# Tuning a nanobody against a DUF4404 family protein

An arginine stands out on the helical face of this target, a DUF4404 family protein from Bacteroidota. Its long, positively charged side chain lies among acidic and hydrophobic neighbors. Every structure and outcome described here comes from computation, and none from a binding experiment.

Target sequence: MDALDLSRRLKVLRRTVEMLQTELRHGHMDDELVRRIDTQLEDGIATDPRSAGLRTQVDVLRESTLTPRPELLRDAIRACDKLKDAIEGVVSALR

Starting nanobody (VHH), numbered sequentially rather than by an antibody scheme: QLQLVESGGGLVQAGGSLRLSCTASGFISYMGWFRQGPGKEREFVASISGSKGTTNYADSVKGRFTISRDNAKNTLYLQMNSLKSEDTAVYYCAAKFLGASGSYSDPSQYSYWGKGTRVTVSS

Folding the sequences together gives this model.
Amino acid sequence: MDALDLSRRLKVLRRTVEMLQTELRHGHMDDELVRRIDTQLEDGIATDPRSAGLRTQVDVLRESTLTPRPELLRDAIRACDKLKDAIEGVVSALR
Amino acid sequence: QLQLVESGGGLVQAGGSLRLSCTASGFISYMGWFRQGPGKEREFVASISGSKGTTNYADSVKGRFTISRDNAKNTLYLQMNSLKSEDTAVYYCAAKFLGASGSYSDPSQYSYWGKGTRVTVSS
């Protein structure tokens, strides 16, 4: 997969993470958006070595969503921010 | 696409040990082991989170089995000690990145599965 194609996929992923974060800010864990993020990661991102740096923030988001309680929503919102930052870092490193 | 390949299964006498491995073709956030014995439904064995390494075990294997991972190699391990005949099963590696909030023990929550490696414990 060339760098432009990976960059496009990462931007789609970032948008989906933003949508999930918006729902979290309204107190809603949107399971369909979570599944969509899974599918996007599977479809060429997780298997590309240039995306390996996303693992840590994907792990953090996962752990923040394991128990969807109101007191944990702030952690999930912060995890979305960190993952978006990691995605932007990978995109910036591509040409 | 993402692929998981198990290895390390075999025939072992009761009381013995085996170490299973699962190699992934890319990074994975959350991994686990499931097993399916003859005539039984697939059941949870163990799970491990990515960066913190938080583990969960089925009650039937606590104290005997240890799950671990090597993120640099994208490899998951299951150390099985004090094996019993009831541990005879096909062992499956499973993975997910994110999922609905849910049970780590629910196989429907895992998106990616290996083909399995057979473990037979003889008495």

That arginine, target Arg62, meets binder Tyr30, Lys96 and Leu98. Around it the target offers carboxylates (Asp38, Glu42, Asp59, Glu63) and nonpolar surface (Ile37, Leu41, Ala46, Leu54, Val58, Leu61). Each step mutates the best binder so far, called the baseline, and is compared with it.

## Step 1: p.Phe27Met/p.Ser29Lys

This pair is expected to reduce affinity greatly. In the baseline, binder Phe27 rests against target Ala46, Ser51, Ala52, Leu54, Arg55 and Val58, while binder Ser29 hydrogen-bonds to target Asp59. The variant has no reliable placement. Flexible methionine may replace the flat ring poorly, and lysine may be too long, despite its complementary charge.

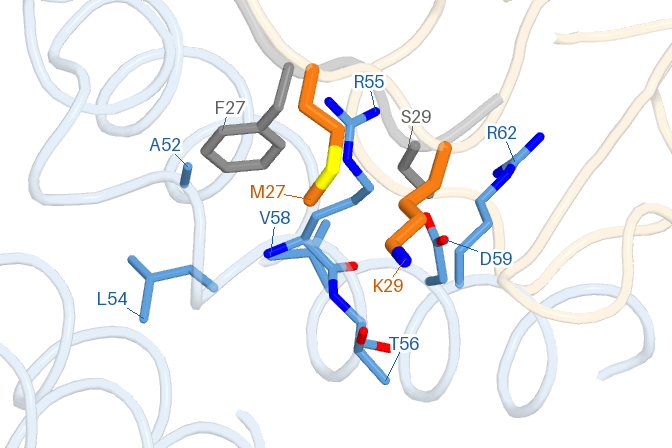
The p.Phe27Met/p.Ser29Lys variant is laid onto the baseline pose, with old side chains gray, new ones orange and target residues, including Arg55 and Asp59, blue. Throughout, dashed lines are the polar contacts of just the one model drawn; the text follows the consensus of the predictions, so the two can differ.

## Step 2: p.Phe27Gln/p.Ser51Tyr

The calculation strongly disfavors these mutations and finds no dependable pose. Glutamine puts a polar amide where the ring covers largely nonpolar surface. Binder Ser51 lies against target Asp59 and makes a backbone hydrogen bond to it, which a bulky tyrosine could disturb. Either change may be responsible.

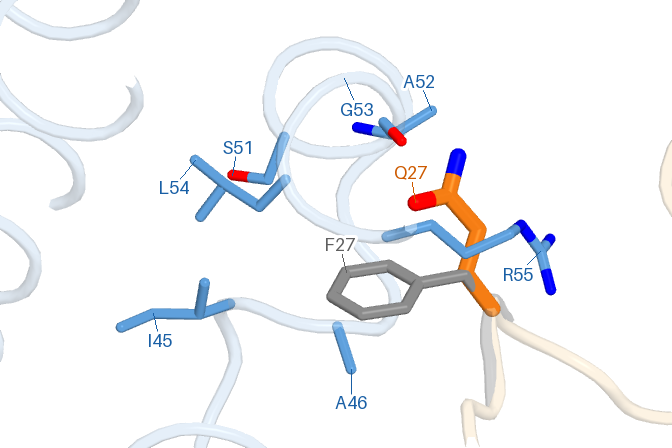
Overlaid on the baseline pose, p.Phe27Gln appears beside target Ala46, Leu54 and Arg55.

## Step 3: p.Gly50Asn/p.Gly99Thr

The result is a much poorer predicted binder. Binder Gly50 only grazes target Asp59 and Glu63, as binder Gly99 does target Val34 and Asp38. The new contacts are uncertain, but sparse contact need not mean spare room: glycine permits close approaches and backbone angles that other residues resist.

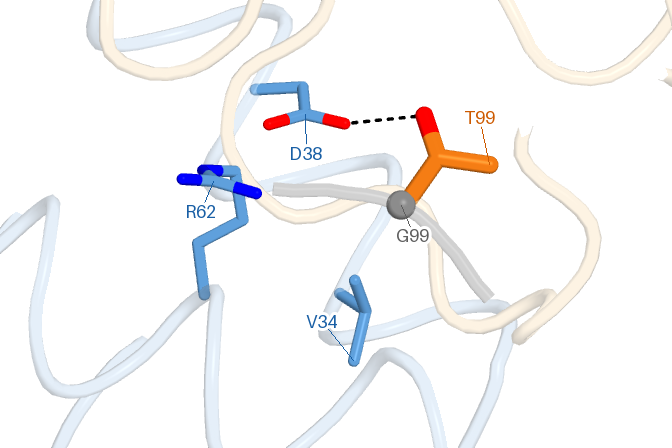
The p.Gly99Thr mutation is shown with target Val34, Asp38 and Arg62.

## Step 4: p.Gly99Ser

This single mutation is inferior by the score. Serine could in principle hydrogen-bond to target Asp38, yet no convincing complex emerges. Since even this small addition is disfavored, the binder's loop may need the compactness or flexibility of glycine.

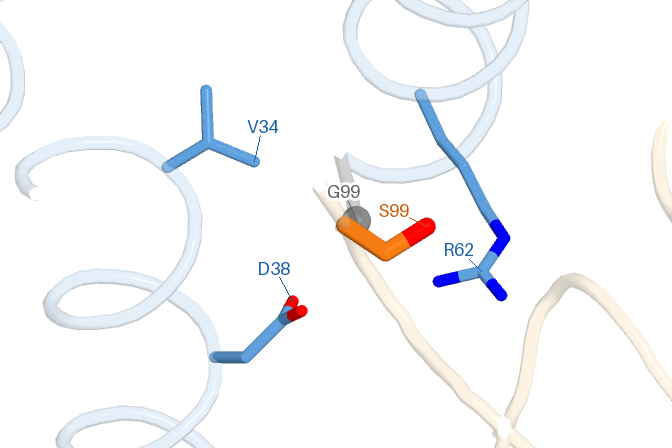
Target Val34, Asp38 and Arg62 are drawn around p.Gly99Ser.

## Step 5: p.Phe27Ser/p.Ala100Tyr

By the model, this variant is far less likely to bind. Serine is too small to cover the target surface beneath binder Phe27, and binder Ala100 has no consistent contact to build on. Losing the ring is a plausible cause, though the pose is unresolved and tyrosine may contribute.

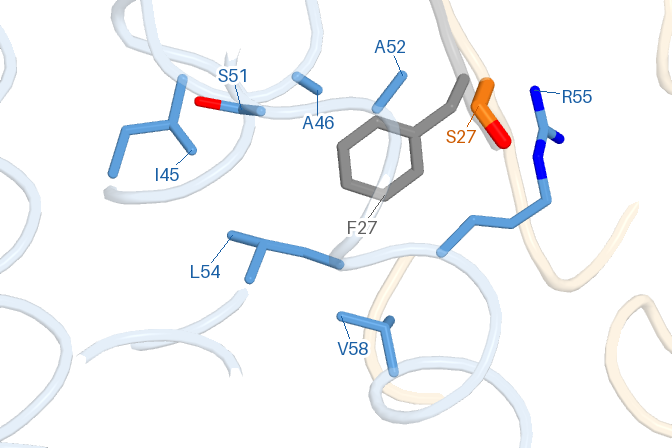
Placed on the baseline pose, p.Phe27Ser is seen with target Ala46, Leu54 and Val58.

## Step 6: p.Phe97Trp

Tryptophan here is expected to reduce affinity sharply. Binder Phe97 fits against target Leu41, Glu42 and Ala46, whereas the variant cannot be placed with confidence. Both side chains are aromatic, so the larger double ring probably has the wrong size or shape for this spot.

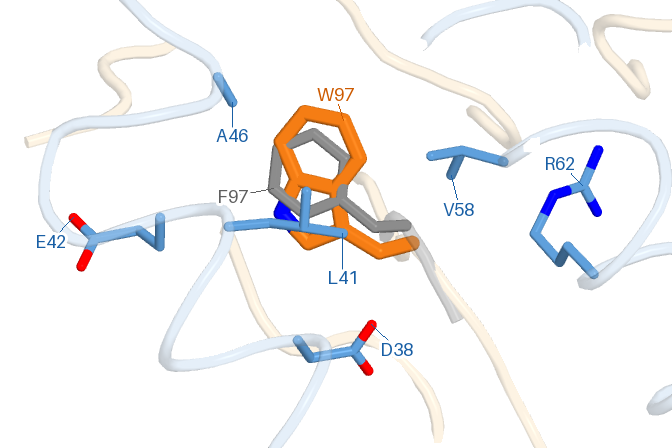
The p.Phe97Trp mutation appears among target Leu41, Glu42 and Ala46.

## Step 7: p.Phe27Gln/p.Tyr30Asp

This combination is far inferior by the score. Binder Tyr30 leans on target Arg62, where aspartate might form a salt bridge, but no trustworthy pose supports one. The variant gives up aromatic packing at both positions, and their separate costs are unknown.

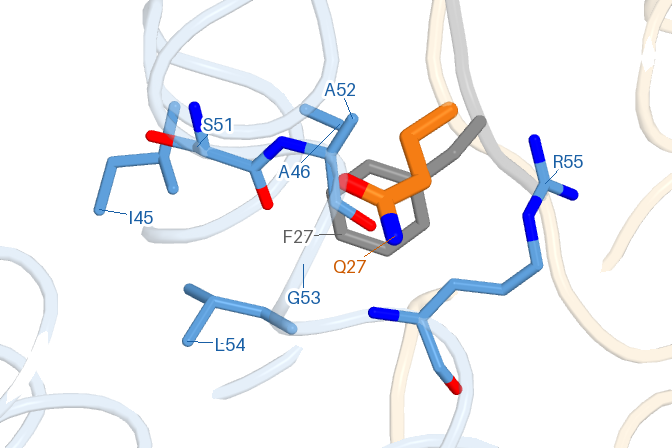
This variant's p.Phe27Gln is superposed on the baseline pose near target Ala46, Ala52 and Arg55.

## Step 8: p.Ser29His/p.Ala100Tyr

These mutations are heavily disfavored by the calculation, and the binding geometry becomes uncertain. Histidine replaces the small hydroxyl that bonds to target Asp59 with a ring that may not fit. Tyrosine at binder position 100 again comes with a partner, so its own effect stays unclear.

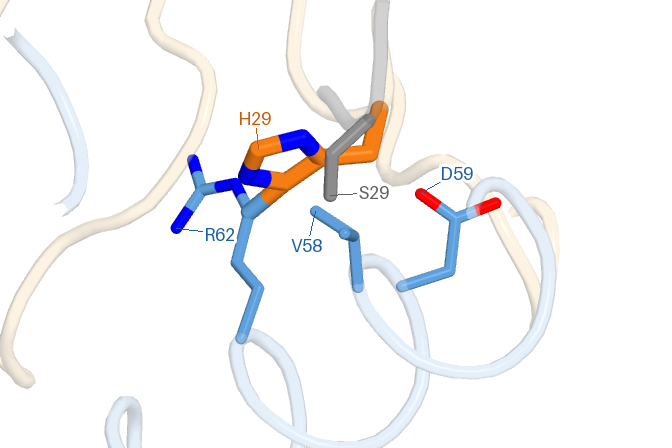
Target Val58, Asp59 and Arg62 accompany p.Ser29His.

## Step 9: p.Ser29Asn

Asparagine makes a poorer predicted binder, with no settled pose. It can donate a hydrogen bond as serine does, but from farther along a bulkier side chain. The bond to target Asp59 therefore seems to depend on reach as well as polarity.

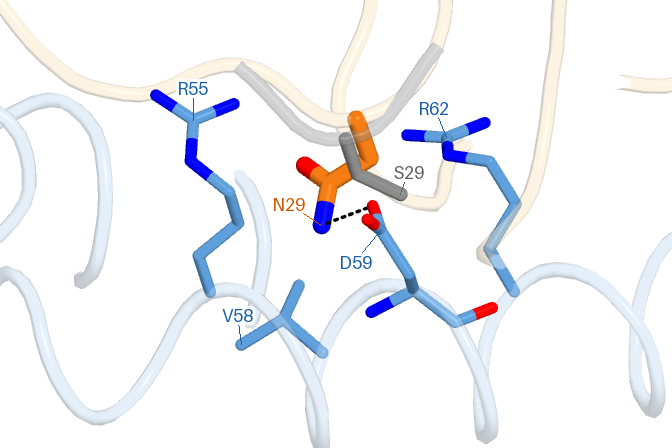
The p.Ser29Asn mutation is drawn with target Arg55, Asp59 and Arg62.

## Step 10: p.Gly50His/p.Lys52Tyr

The model rates this pair much less likely to bind and leaves its contacts undetermined. Binder Lys52 lies against target Glu63 in the baseline, with binder Gly50 close by. Adding two rings may crowd this acidic edge, and the variant also loses a positive charge there.

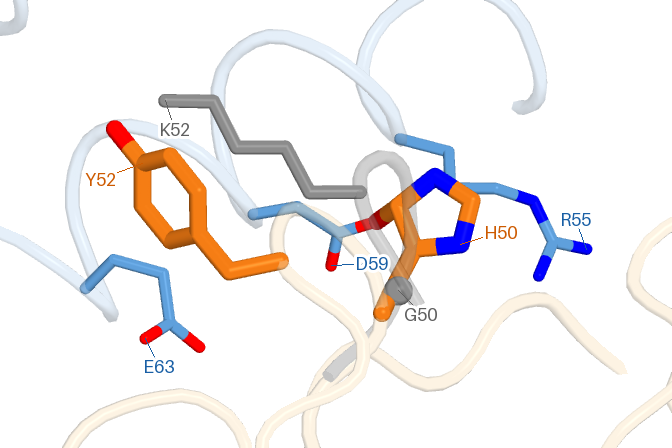
The p.Gly50His/p.Lys52Tyr pair is shown with target Arg55, Asp59 and Glu63.

## Step 11: p.Phe97Asn

A large loss of affinity is expected from this mutation. No reliable complex is modelled, but a short polar amide is unlikely to replace the ring's packing against target Leu41 and Ala46. Together with step 6, this suggests a need for a hydrophobic side chain of a particular size.

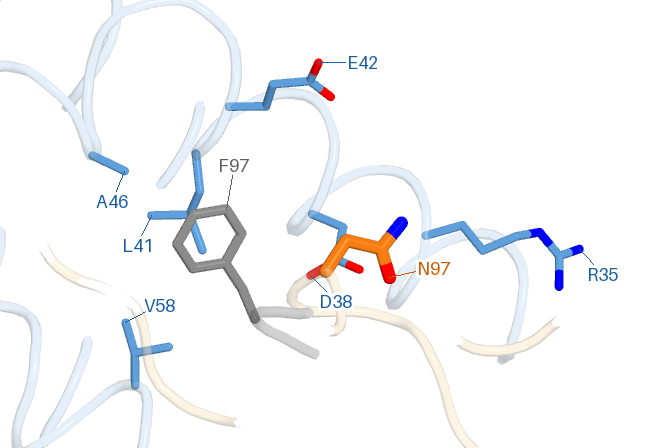
Laid onto the baseline pose, p.Phe97Asn appears with target Leu41, Glu42 and Ala46.

## Step 12: p.Leu98Ile

The calculation disfavors this swap. Binder Leu98 nestles against target Ile37, Leu61 and Arg62 and makes a backbone hydrogen bond to Asp38. Isoleucine has the same atoms but branches nearer the backbone, which could upset either interaction. The variant's pose is too uncertain to say which.

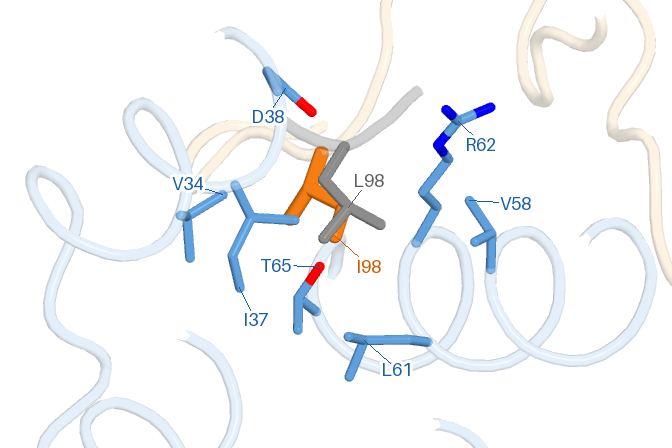
Target Ile37, Asp38, Leu61 and Arg62 surround p.Leu98Ile.

## Step 13: p.Gly26Thr

Threonine is inferior by the score, so the starting design is still the baseline. Binder Gly26 just brushes target Ala46 and Thr47, and the variant lacks a clear placement. A branched residue might distort the loop where neighboring Phe27 forms a backbone-to-backbone hydrogen bond with target Ala46.

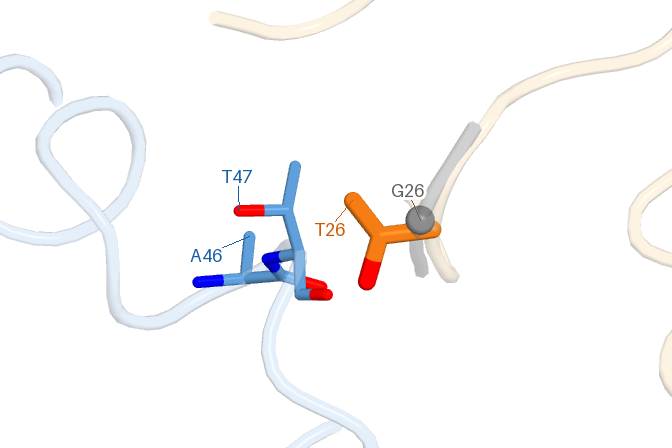
The p.Gly26Thr variant is overlaid on the baseline pose beside target Ala46 and Thr47.

## Step 14: p.Lys96Gly/p.Gly102Ser

This pair is expected to enhance affinity greatly and becomes the baseline. Binder Lys96 presses against target Arg62, bringing two positive charges together, whereas Gly96 has no persistent target contact. Binder Ser102 now rests on target Leu66, which glycine scarcely reaches.

Relief of charge repulsion is a likely explanation, but the added packing may matter too, and neither mutation is tested alone. The predicted gain comes despite the loss of a hydrogen bond between binder Ser49 and target Glu63. In the new baseline, binder Leu98 also reaches target Val34, and backbone hydrogen bonds link Leu98 to target Arg62 and binder Gly99 to target Asp38.

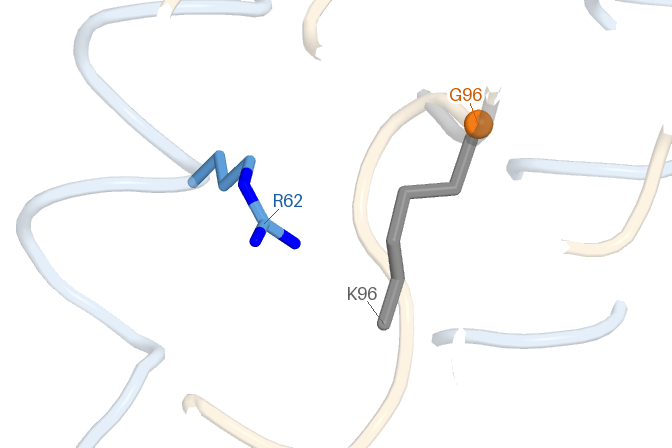
The p.Lys96Gly mutation is shown beside target Arg62.

## Step 15: p.Leu98Tyr

Compared with the new baseline, this is a poorer predicted binder. The pose changes: Tyr98 leaves leucine's site for target Leu41, Ala46, Leu54, Arg55 and Val58, with hydrogen bonds to target Ser51 and Arg55. Much of that surface belongs to binder Phe27 in the starting pose. Tyrosine may be too large for leucine's place, and its new bonds apparently do not compensate.

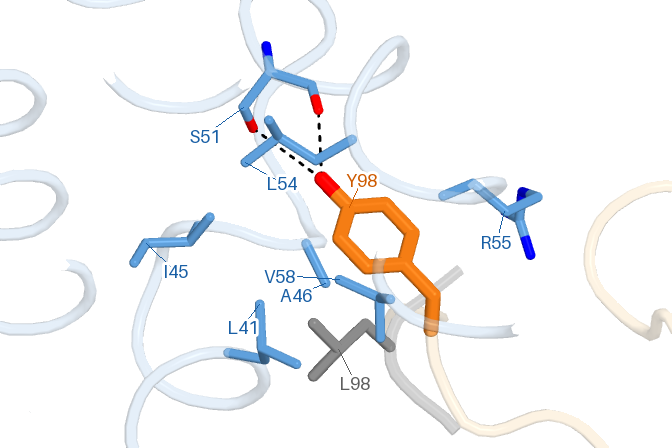
With the old binder laid onto the new pose, p.Leu98Tyr appears among target Leu41, Ser51 and Arg55.

## Step 16: p.Ser51Ile

Binding is less likely with this mutation, by the model. Isoleucine still touches target Asp59, but the backbone hydrogen bond to it disappears, as does the contact between binder Leu98 and target Val34. A branched hydrocarbon is a poor partner for a carboxylate and may nudge the binder out of position.

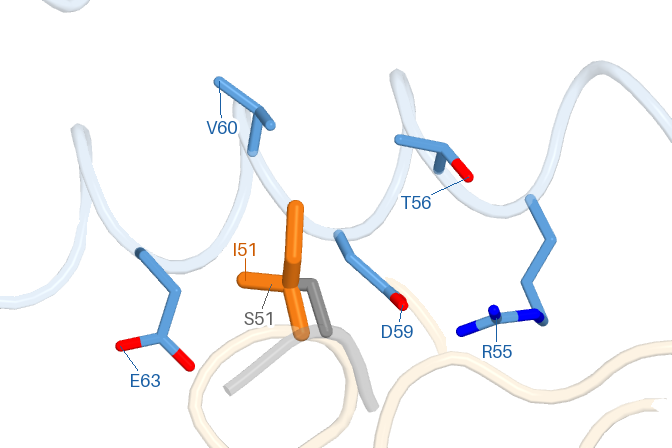
Target Arg55, Asp59 and Glu63 are drawn near p.Ser51Ile.

## Step 17: p.Phe97Ile

The calculation strongly disfavors isoleucine here. It keeps contact with target Leu41 and Glu42 but loses Asp38 and Ala46, and binder Gly99 loses its backbone bond to Asp38. New packing of binder Lys52 on target Glu63 and binder Leu98 on target Asp38 does not make up for this. Hydrophobicity alone seems insufficient without the breadth of the phenyl ring.

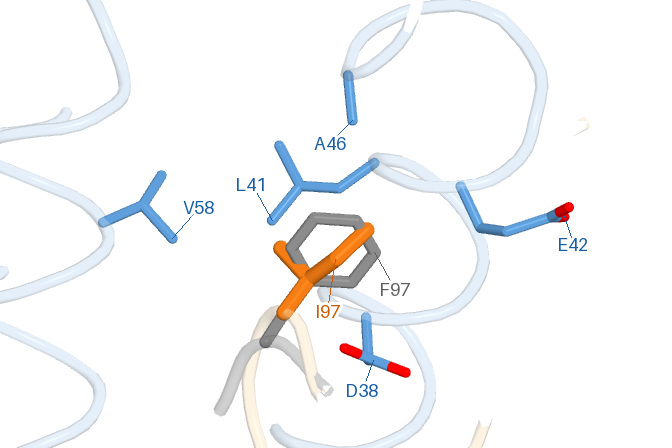
The p.Phe97Ile mutation is seen with target Asp38, Leu41, Glu42 and Ala46.

## Step 18: p.Lys52Gly

This mutation is superior by the score and is carried forward. Binder Lys52 has no lasting target contact in the step 14 baseline, and neither does its replacement. Elsewhere, binder Leu2 loses a backbone hydrogen bond to target Glu42, and binder Ser51 stops packing against target Asp59. The contacts do not explain the improvement.

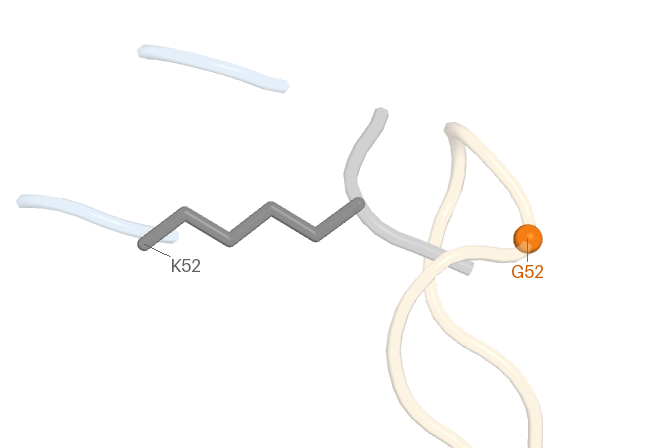
The old binder is laid onto the new pose at p.Lys52Gly, with no target residue close enough to draw.

## Step 19: p.Ser29Arg/p.Gly50Asn

The pair yields a far poorer predicted binder, and the baseline stands. Binder Ser29 hydrogen-bonds to target Asp59, which binder Gly50 lightly touches. Arginine could pair with that carboxylate, but no credible pose results. Its bulk, its charge near target Arg55 and Arg62, or the loss of glycine could each be responsible.

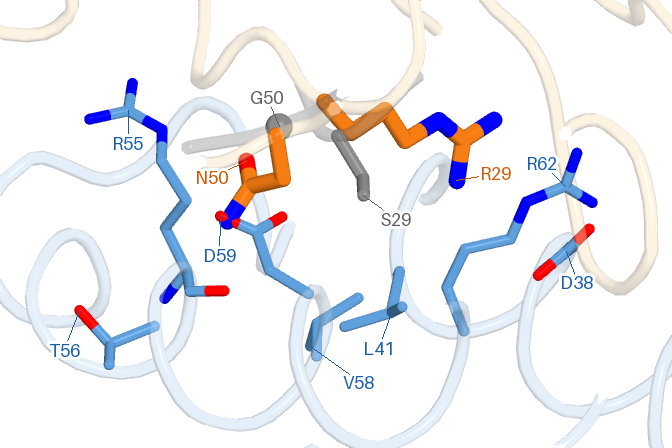
On the baseline pose, p.Ser29Arg/p.Gly50Asn is shown with target Arg55, Asp59 and Arg62.

## What the target wants from a binder

The best design is that of step 18, p.Lys52Gly/p.Lys96Gly/p.Gly102Ser. It is a far better predicted binder than the start, with a confidently modelled interface.

Final sequence: QLQLVESGGGLVQAGGSLRLSCTASGFISYMGWFRQGPGKEREFVASISGSGGTTNYADSVKGRFTISRDNAKNTLYLQMNSLKSEDTAVYYCAAGFLGASSSYSDPSQYSYWGKGTRVTVSS

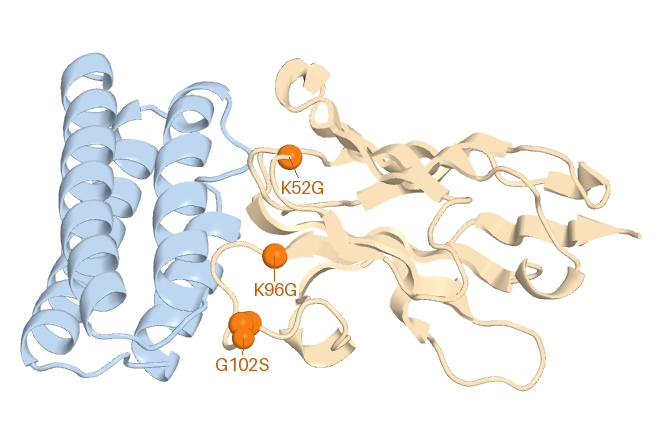
The whole final complex shows the target in pale blue, the binder in pale orange and side chains that differ from the start as orange spheres.

The predictions favor closely fitted hydrophobic side chains. Binder position 97 prefers phenylalanine against target Leu41 and Ala46, and position 98 prefers leucine against target Val34, Ile37, Leu61 and Arg62. Single mutations support both preferences. Binder Phe27 appears to anchor the patch around target Ala46 and Leu54, though it is only ever changed alongside another residue.

Around this core, the calculation favors small binder residues: serine at 29 for target Asp59, serine over isoleucine at 51, and glycine at 26, 52, 99 and perhaps 50. Backbone hydrogen bonds from binder positions 98 and 99 engage target Asp38. Binder Tyr30 stays against target Arg62, while glycine at 96 and serine at 102, the latter on target Leu66, are favored as a pair.

The predictions argue against stripping away the aromatic rings, adding bulk to the loops near target Asp38 and Asp59 and, probably, placing a positive charge beside target Arg62.